Researcher: An arginine ringed by three antibody aspartates marks this site on the target, a GIY-YIG domain-containing protein.

The target sequence is: MPARPTVYIMTNRPRGTLYVGVTGNLVRRVWEHRSHAMPGFTDRYNLEHLVWFEAHDRPGTAIQREKSLKRWRRQWKIELVEAHNPAWRDLWAQIAGP

The starting antibody Fv is: VH: QVQLQESGPGLVKPSETLSLTCTVSGFSLKDAQWHWVRQAPGKGLEWLGVIDYDGDTDYNTPFTSRLTISVDTSKNQFSLKLSSVTAADTAVYYCARAYNPYFDHWGQGTLVTVSS VL: EIVLTQSPDFQSVTPKEKVTITCRASQSVSNLLHWYQQKPDQSPKLLIKHASTLESGIPSRFSGSGSGTDFTLTINSLEAEDAATYYCQQTYIFPETFGQGTKLEIK

Modelled complex:
Amino acid sequence: MPARPTVYIMTNRPRGTLYVGVTGNLVRRVWEHRSHAMPGFTDRYNLEHLVWFEAHDRPGTAIQREKSLKRWRRQWKIELVEAHNPAWRDLWAQIAGP
Amino acid sequence: QVQLQESGPGLVKPSETLSLTCTVSGFSLKDAQWHWVRQAPGKGLEWLGVIDYDGDTDYNTPFTSRLTISVDTSKNQFSLKLSSVTAADTAVYYCARAYNPYFDHWGQGTLVTVSS
Amino acid sequence: EIVLTQSPDFQSVTPKEKVTITCRASQSVSNLLHWYQQKPDQSPKLLIKHASTLESGIPSRFSGSGSGTDFTLTINSLEAEDAATYYCQQTYIFPETFGQGTKLEIK
């Protein structure tokens, strides 16, 4: 089954450093972040926790949503995460299960 | 109290560059994102683009080749330049503030007419 | 890009009546749908944010509802000063877009 295009937010701690990304395969992409398989921002700041994600029907929609979210002020991103995940739980277990 | 004020020439010749400045008072540019919106006479609102305080921009697709938005943090101002204008660019131009993802403050608007 | 379609384009209304304006999005915008009022020769003014939250200083006769694709602005007991053009705006998907507007005039 093809994976849905998904916008997601990674962090290192509650209200910590935030990274917004988009991917066609959320499980693989988050695994790459958690395992530091990609050099860059999330590797440098140890952004290993998935704290928010949003699946979309079309890649174009997800890309434009990510573009909007990347520009959001930090406080808006925090409020978005806390509305859906007030405890800032790492959501990896939810997406990595069988 | 936040106030936004547009300024610039009200008449621009076709093929030239439309240039406007928005002066922000009451708040630093660091507090929000800063937008340009226009409204042709008798028509609806059209979003043009956005800039944040560090100069990062995004433009609506039809304007990507002609539009430049810039910021001068020392003057607490941001500006719009629209090149190669035609009569279709005649509009009231508004600057707007987005502290949240909606426009909570608008300038008064300035009419720019493109005419020979 | 997301197209917002308002209904009606124009309505002649009687004071003290209830007025309903709709905004339909071509795809979901969650609750990131906002309403603005623009009186003749004035700049737009924020009325409703996040579909249903009334902006500070706006009279309680204004209310908003909806989520996803279908949104409604309601004016309970219309006043003469409410004659204006109303716009919805979405800020969920880049680029931000506005509806075409709904003009209310007093009979």

Modeller: That arginine is R71. Target residues have no prefix, while H: and L: mark the binder's heavy and light chains, each numbered sequentially. Every structure and outcome here is a computed estimate, plausible but unmeasured.

Researcher: Each trial starts from the parent, the best design so far. What does L:L32R in CDR-L1 do?

Modeller: It is predicted to diminish binding sharply. The leucine rests against W72, whereas the variant cannot be placed reliably. A long, charged side chain probably suits this aromatic contact poorly.

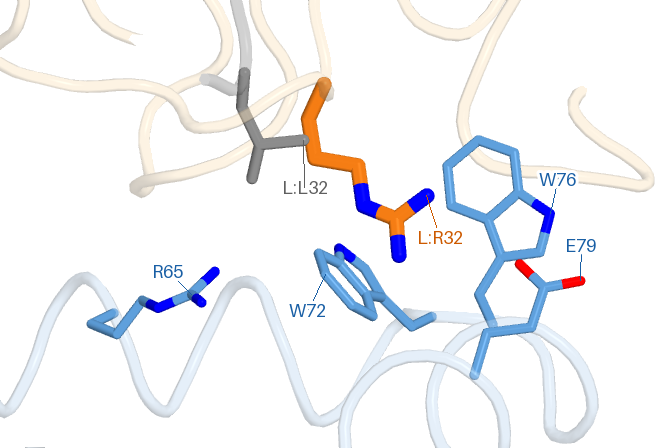
L:L32R is shown near R65, W72, W76 and E79, with the old side chain gray, the new one orange and target residues blue. In every panel, a dashed line is a polar contact in that particular model; only those that persist from model to model count as bonds in the text.

Researcher: And H:D58W in CDR-H2?

Modeller: Predicted affinity is far lower. The aspartate forms salt bridges with K67 and R71, and with tryptophan no dependable complex emerges. Lost charge and added bulk could both contribute.

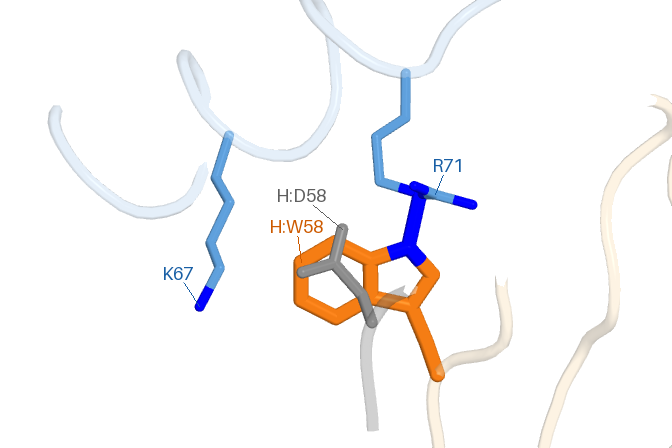
H:D58W is shown with K67 and R71.

Researcher: What about its neighbour, H:T57A?

Modeller: It ranks better and becomes the parent. Threonine's backbone hydrogen bond to R71 gives way to a faint contact. Elsewhere, H:Y99 and H:N100 settle against W76 and H:N100 hydrogen-bonds to E79, while H:D31 and H:Y99 lose backbone bonds. The benefit may therefore be indirect.

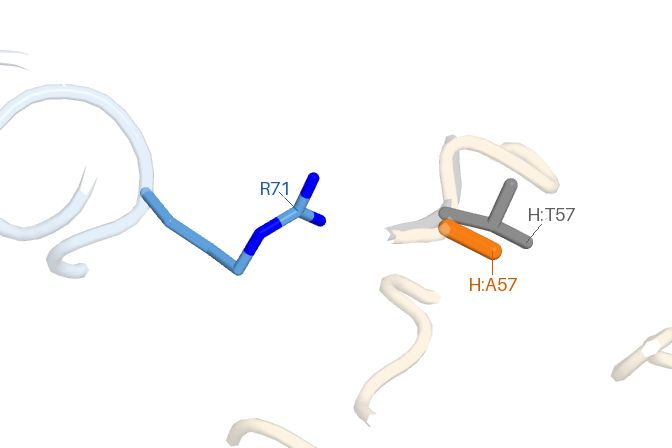
H:T57A is shown beside R71.

Researcher: How does H:L29I in CDR-H1 fare?

Modeller: It is expected to hurt. Neither residue steadily touches the target, but the new W76 packing and E79 bond disappear as backbone bonds to R73 and W76 return. Isoleucine's different branching may shift the loops.

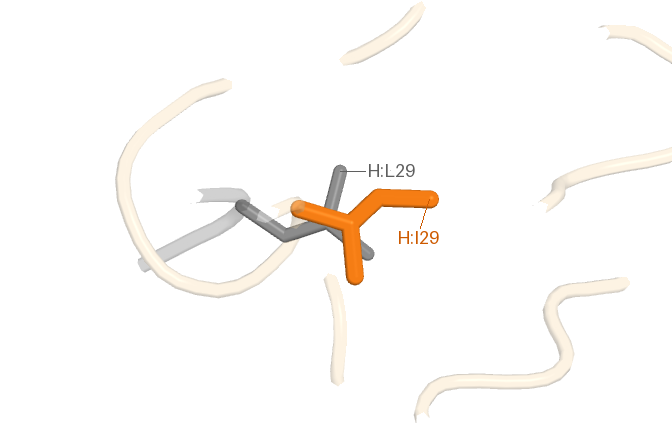
H:L29I is shown with no target residue close enough to draw.

Researcher: What happens with H:N100L in CDR-H3?

Modeller: It ranks far worse. Asparagine lies against W76 and bonds to E79, while the leucine variant has no trustworthy placement. A bulkier, nonpolar group may fit badly here.

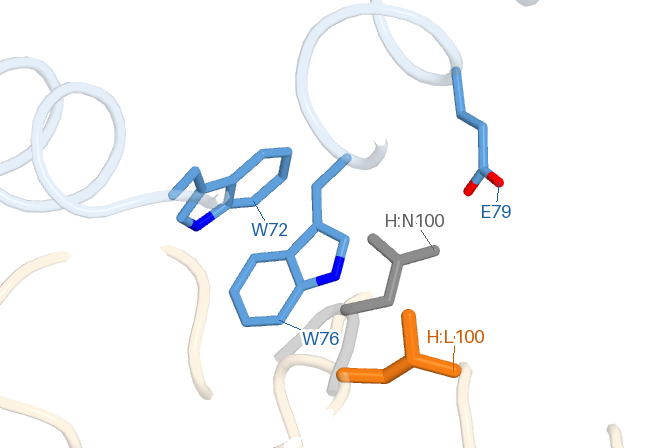
H:N100L is shown with W72, W76 and E79.

Researcher: Suppose H:A32T in CDR-H1 joins L:T91S and L:Y92K in CDR-L3?

Modeller: Together they are predicted to diminish binding greatly. The first two positions only graze the target, before and after. Lysine makes a salt bridge with E54 but loses tyrosine's packing against E54 and H56, and L:I93 stops packing against Q64. The ring may matter more than the charge pair, though no replacement is isolated.

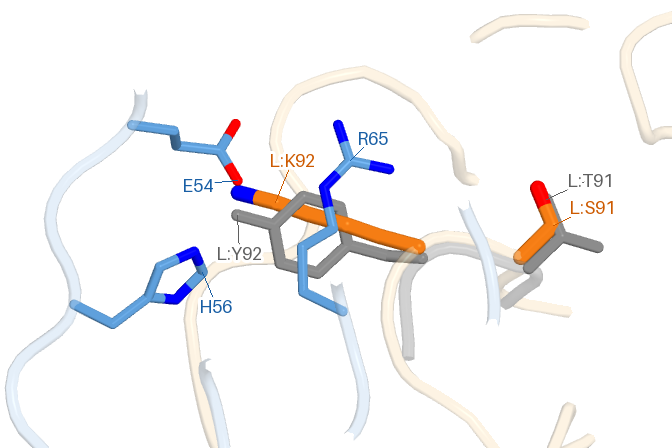
L:Y92K and L:T91S are shown with E54, H56 and R65.

Researcher: And H:N100G with L:L32V and L:I93G?

Modeller: Predicted affinity is higher, so all three carry forward. Valine keeps the W72 contact, while the glycines give up packing against W76 and Q64, and the E79 bond. H:Y99 trades W76 packing for a backbone bond, and L:Q27 releases T61. Backbone bonds also form from H:D31 to R73 and L:T91 to S68. Smaller side chains may let the main chain approach, but the credit belongs to the set.

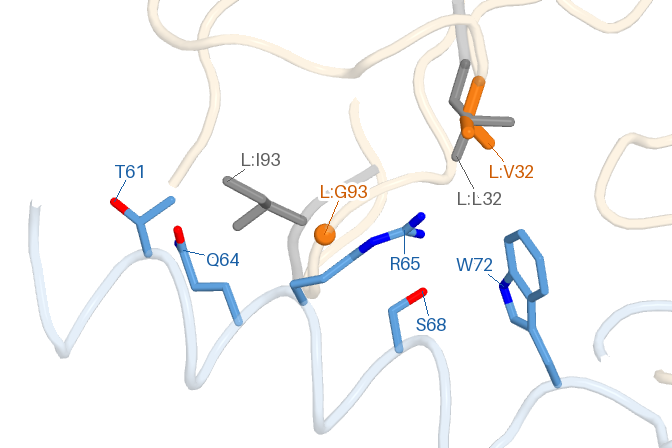
L:I93G and L:L32V are shown with T61, Q64, R65, S68 and W72.

Researcher: What of H:K30Y and H:Q33W in CDR-H1, plus H:A57D?

Modeller: That combination is expected to hurt badly. H:K30 and H:A57 only brush the target, but H:Q33 bonds to the R71 backbone and sits against R71 and W76. Tryptophan might overfill that space, though the variant gives no reliable structure to check.

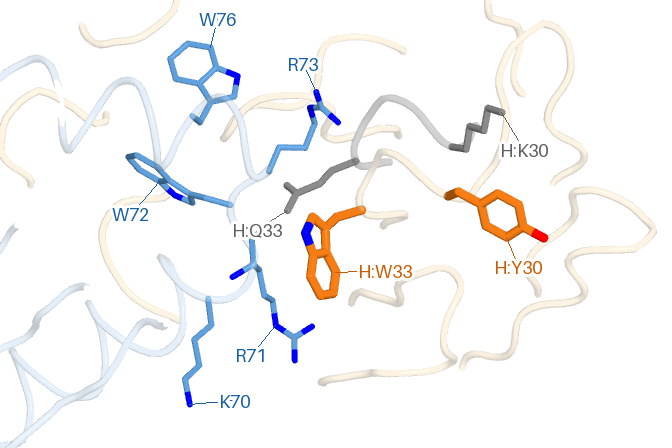
H:Q33W and H:K30Y are shown with K70, R71, W72, R73 and W76.

Researcher: How about H:V50K in CDR-H2, with L:Y92N and L:F94W in CDR-L3?

Modeller: This trial ranks far worse. In the parent, H:V50 meets R71, L:Y92 covers E54, H56 and R65, and L:F94 lies along K67. The variant's docking is uncertain. Lysine could repel R71, and either aromatic replacement could spoil the fit.

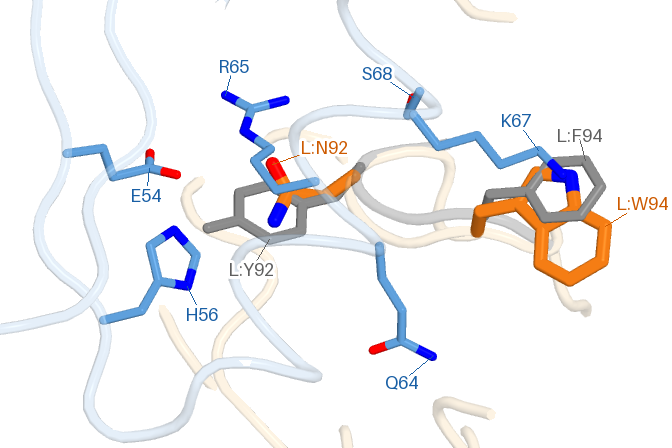
L:Y92N and L:F94W are overlaid on the parent's pose near E54, H56, Q64, R65, K67 and S68.

Researcher: What does H:F103L in CDR-H3 do?

Modeller: Predicted affinity is essentially unchanged, and the parent stays. Neither side chain makes a lasting target contact.

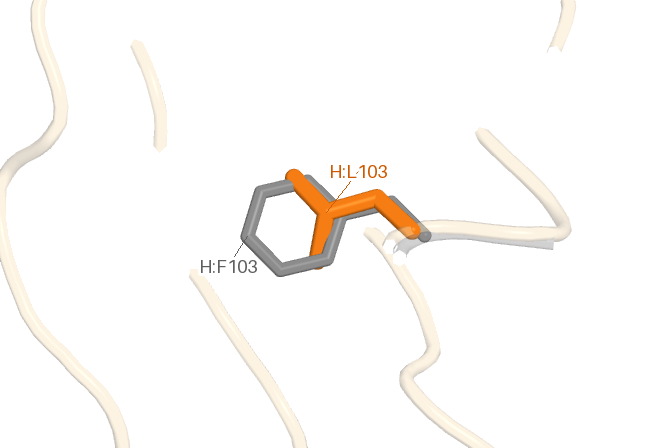
H:F103L is shown with no target residue within drawing range.

Researcher: And H:Y99T, in the same loop?

Modeller: It is predicted to boost binding and is kept. Both residues make a backbone hydrogen bond to W76, so the ring seems dispensable. H:D31 loses its R73 bond, and the contacts do not explain the gain.

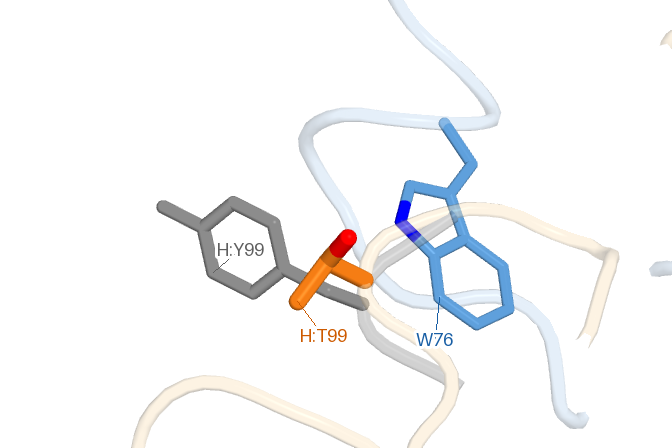
H:Y99T is shown beside W76.

Researcher: What if H:A57S accompanies the reversions H:T99Y and L:G93I?

Modeller: Predicted affinity is much lower. Serine, like alanine, hardly reaches R71, and the W76 backbone bond persists. Isoleucine adds packing against T61, Q64 and R65, but backbone bonds from L:T91 to S68 and H:K30 to R73 vanish. Bulk may hold the loops away, and tyrosine already ranks below threonine on its own.

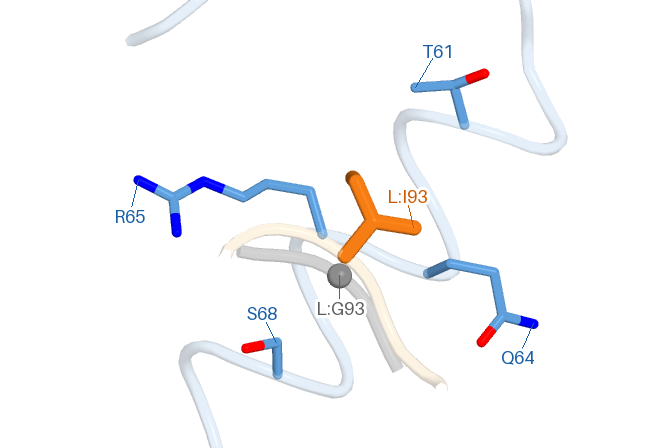
L:G93I is shown with T61, Q64, R65 and S68.

Researcher: How does H:P101L in CDR-H3 compare?

Modeller: It ranks far worse. Leucine touches W72 and W76 as proline does, but packing is lost between H:Q33 and R73, L:V32 and W72, and L:Y92 and E54. Proline's compact, rigid ring probably helps seat both chains.

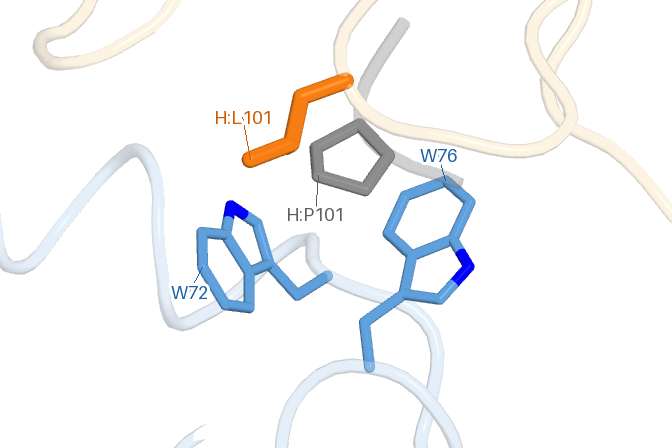
H:P101L is shown with W72 and W76.

Researcher: And L:F94Q?

Modeller: That replacement is expected to hurt. The main-chain bond with Q64 and the K67 packing both survive, so the contacts give no clear cause. A phenyl ring may cover lysine's hydrocarbon stretch better than a polar amide does.

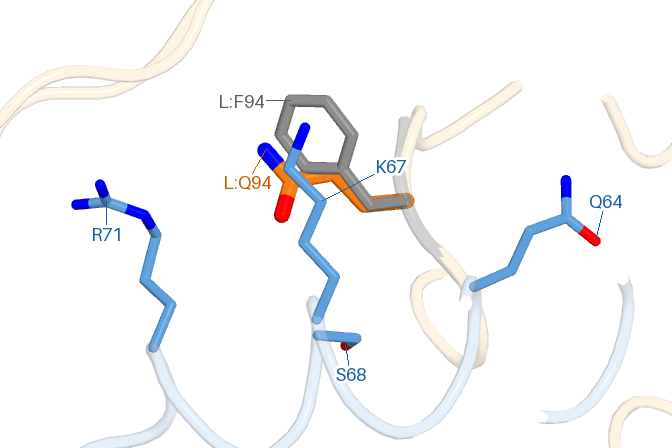
L:F94Q is shown with Q64, K67, S68 and R71.

Researcher: What about the charge reversal H:K30E?

Modeller: It ranks about level with the parent and is not adopted. Either residue bonds to R73 through its backbone, which may explain why charge matters little.

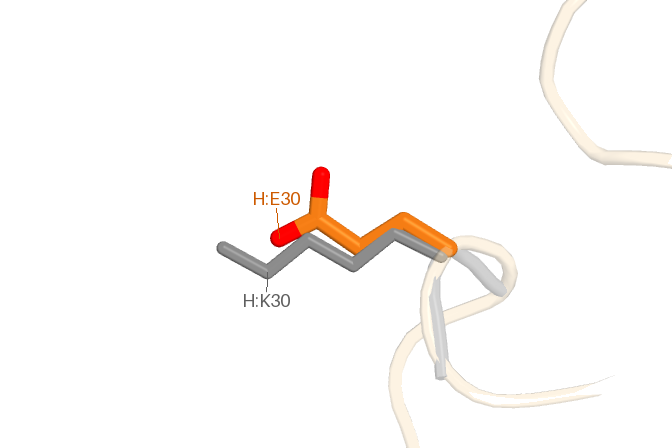
H:K30E is shown with no target residue near enough to draw.

Researcher: And H:D56S in CDR-H2, with H:T99Y and L:G93M?

Modeller: They are predicted to diminish binding substantially. Serine reduces an R71 salt bridge to a hydrogen bond, tyrosine keeps the W76 backbone bond, and methionine adds packing against T61 and Q64. Lost charge and renewed bulk are both plausible causes.

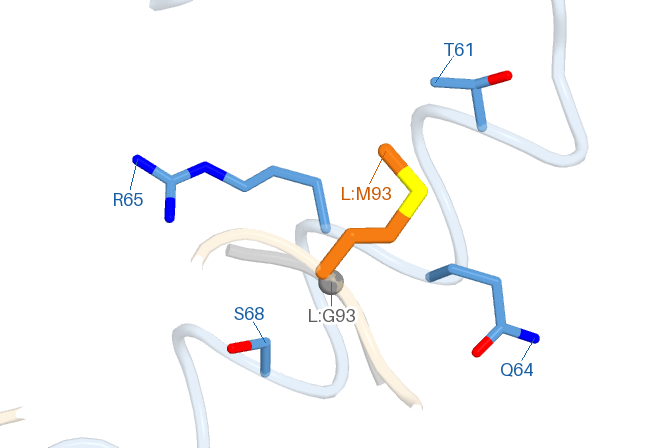
L:G93M is shown with T61, Q64, R65 and S68.

Researcher: Which design is best overall?

Modeller: The one carrying H:T57A, H:Y99T, H:N100G, L:L32V and L:I93G, which ranks far better than the start.

Its sequence is: VH: QVQLQESGPGLVKPSETLSLTCTVSGFSLKDAQWHWVRQAPGKGLEWLGVIDYDGDADYNTPFTSRLTISVDTSKNQFSLKLSSVTAADTAVYYCARATGPYFDHWGQGTLVTVSS VL: EIVLTQSPDFQSVTPKEKVTITCRASQSVSNVLHWYQQKPDQSPKLLIKHASTLESGIPSRFSGSGSGTDFTLTINSLEAEDAATYYCQQTYGFPETFGQGTKLEIK

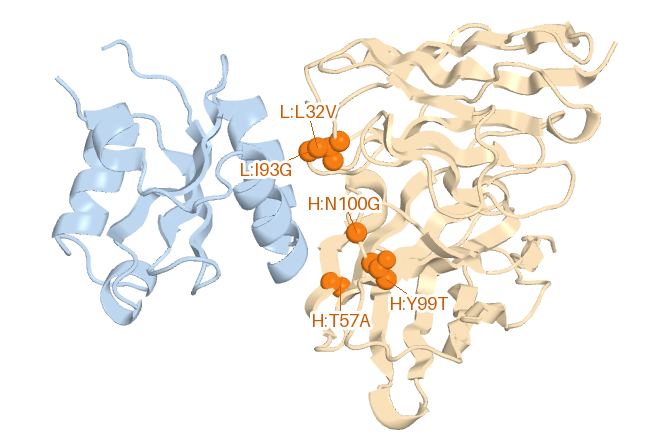
The whole final complex is shown with the target pale blue, the binder pale orange and side chains that differ from the start as orange spheres.

Researcher: What does this target want from a binder?

Modeller: The predictions favor an acidic cradle for R71, built from H:D52, H:D56 and H:D58 with nonpolar H:V50. Against W72 and W76 they favor rigid H:P101 and a modest hydrophobe such as L:V32, with H:Q33 alongside. Aromatic L:Y92 suits E54, H56 and R65, while L:F94 suits K67.

Around these, they favor small residues, namely H:A57, H:T99, H:G100 and L:G93, although the glycines are supported only in combination. They argue against removing negative charge around R71, putting positive charge beside W72, swapping those aromatics for polar residues, or adding loop bulk merely to make more contacts.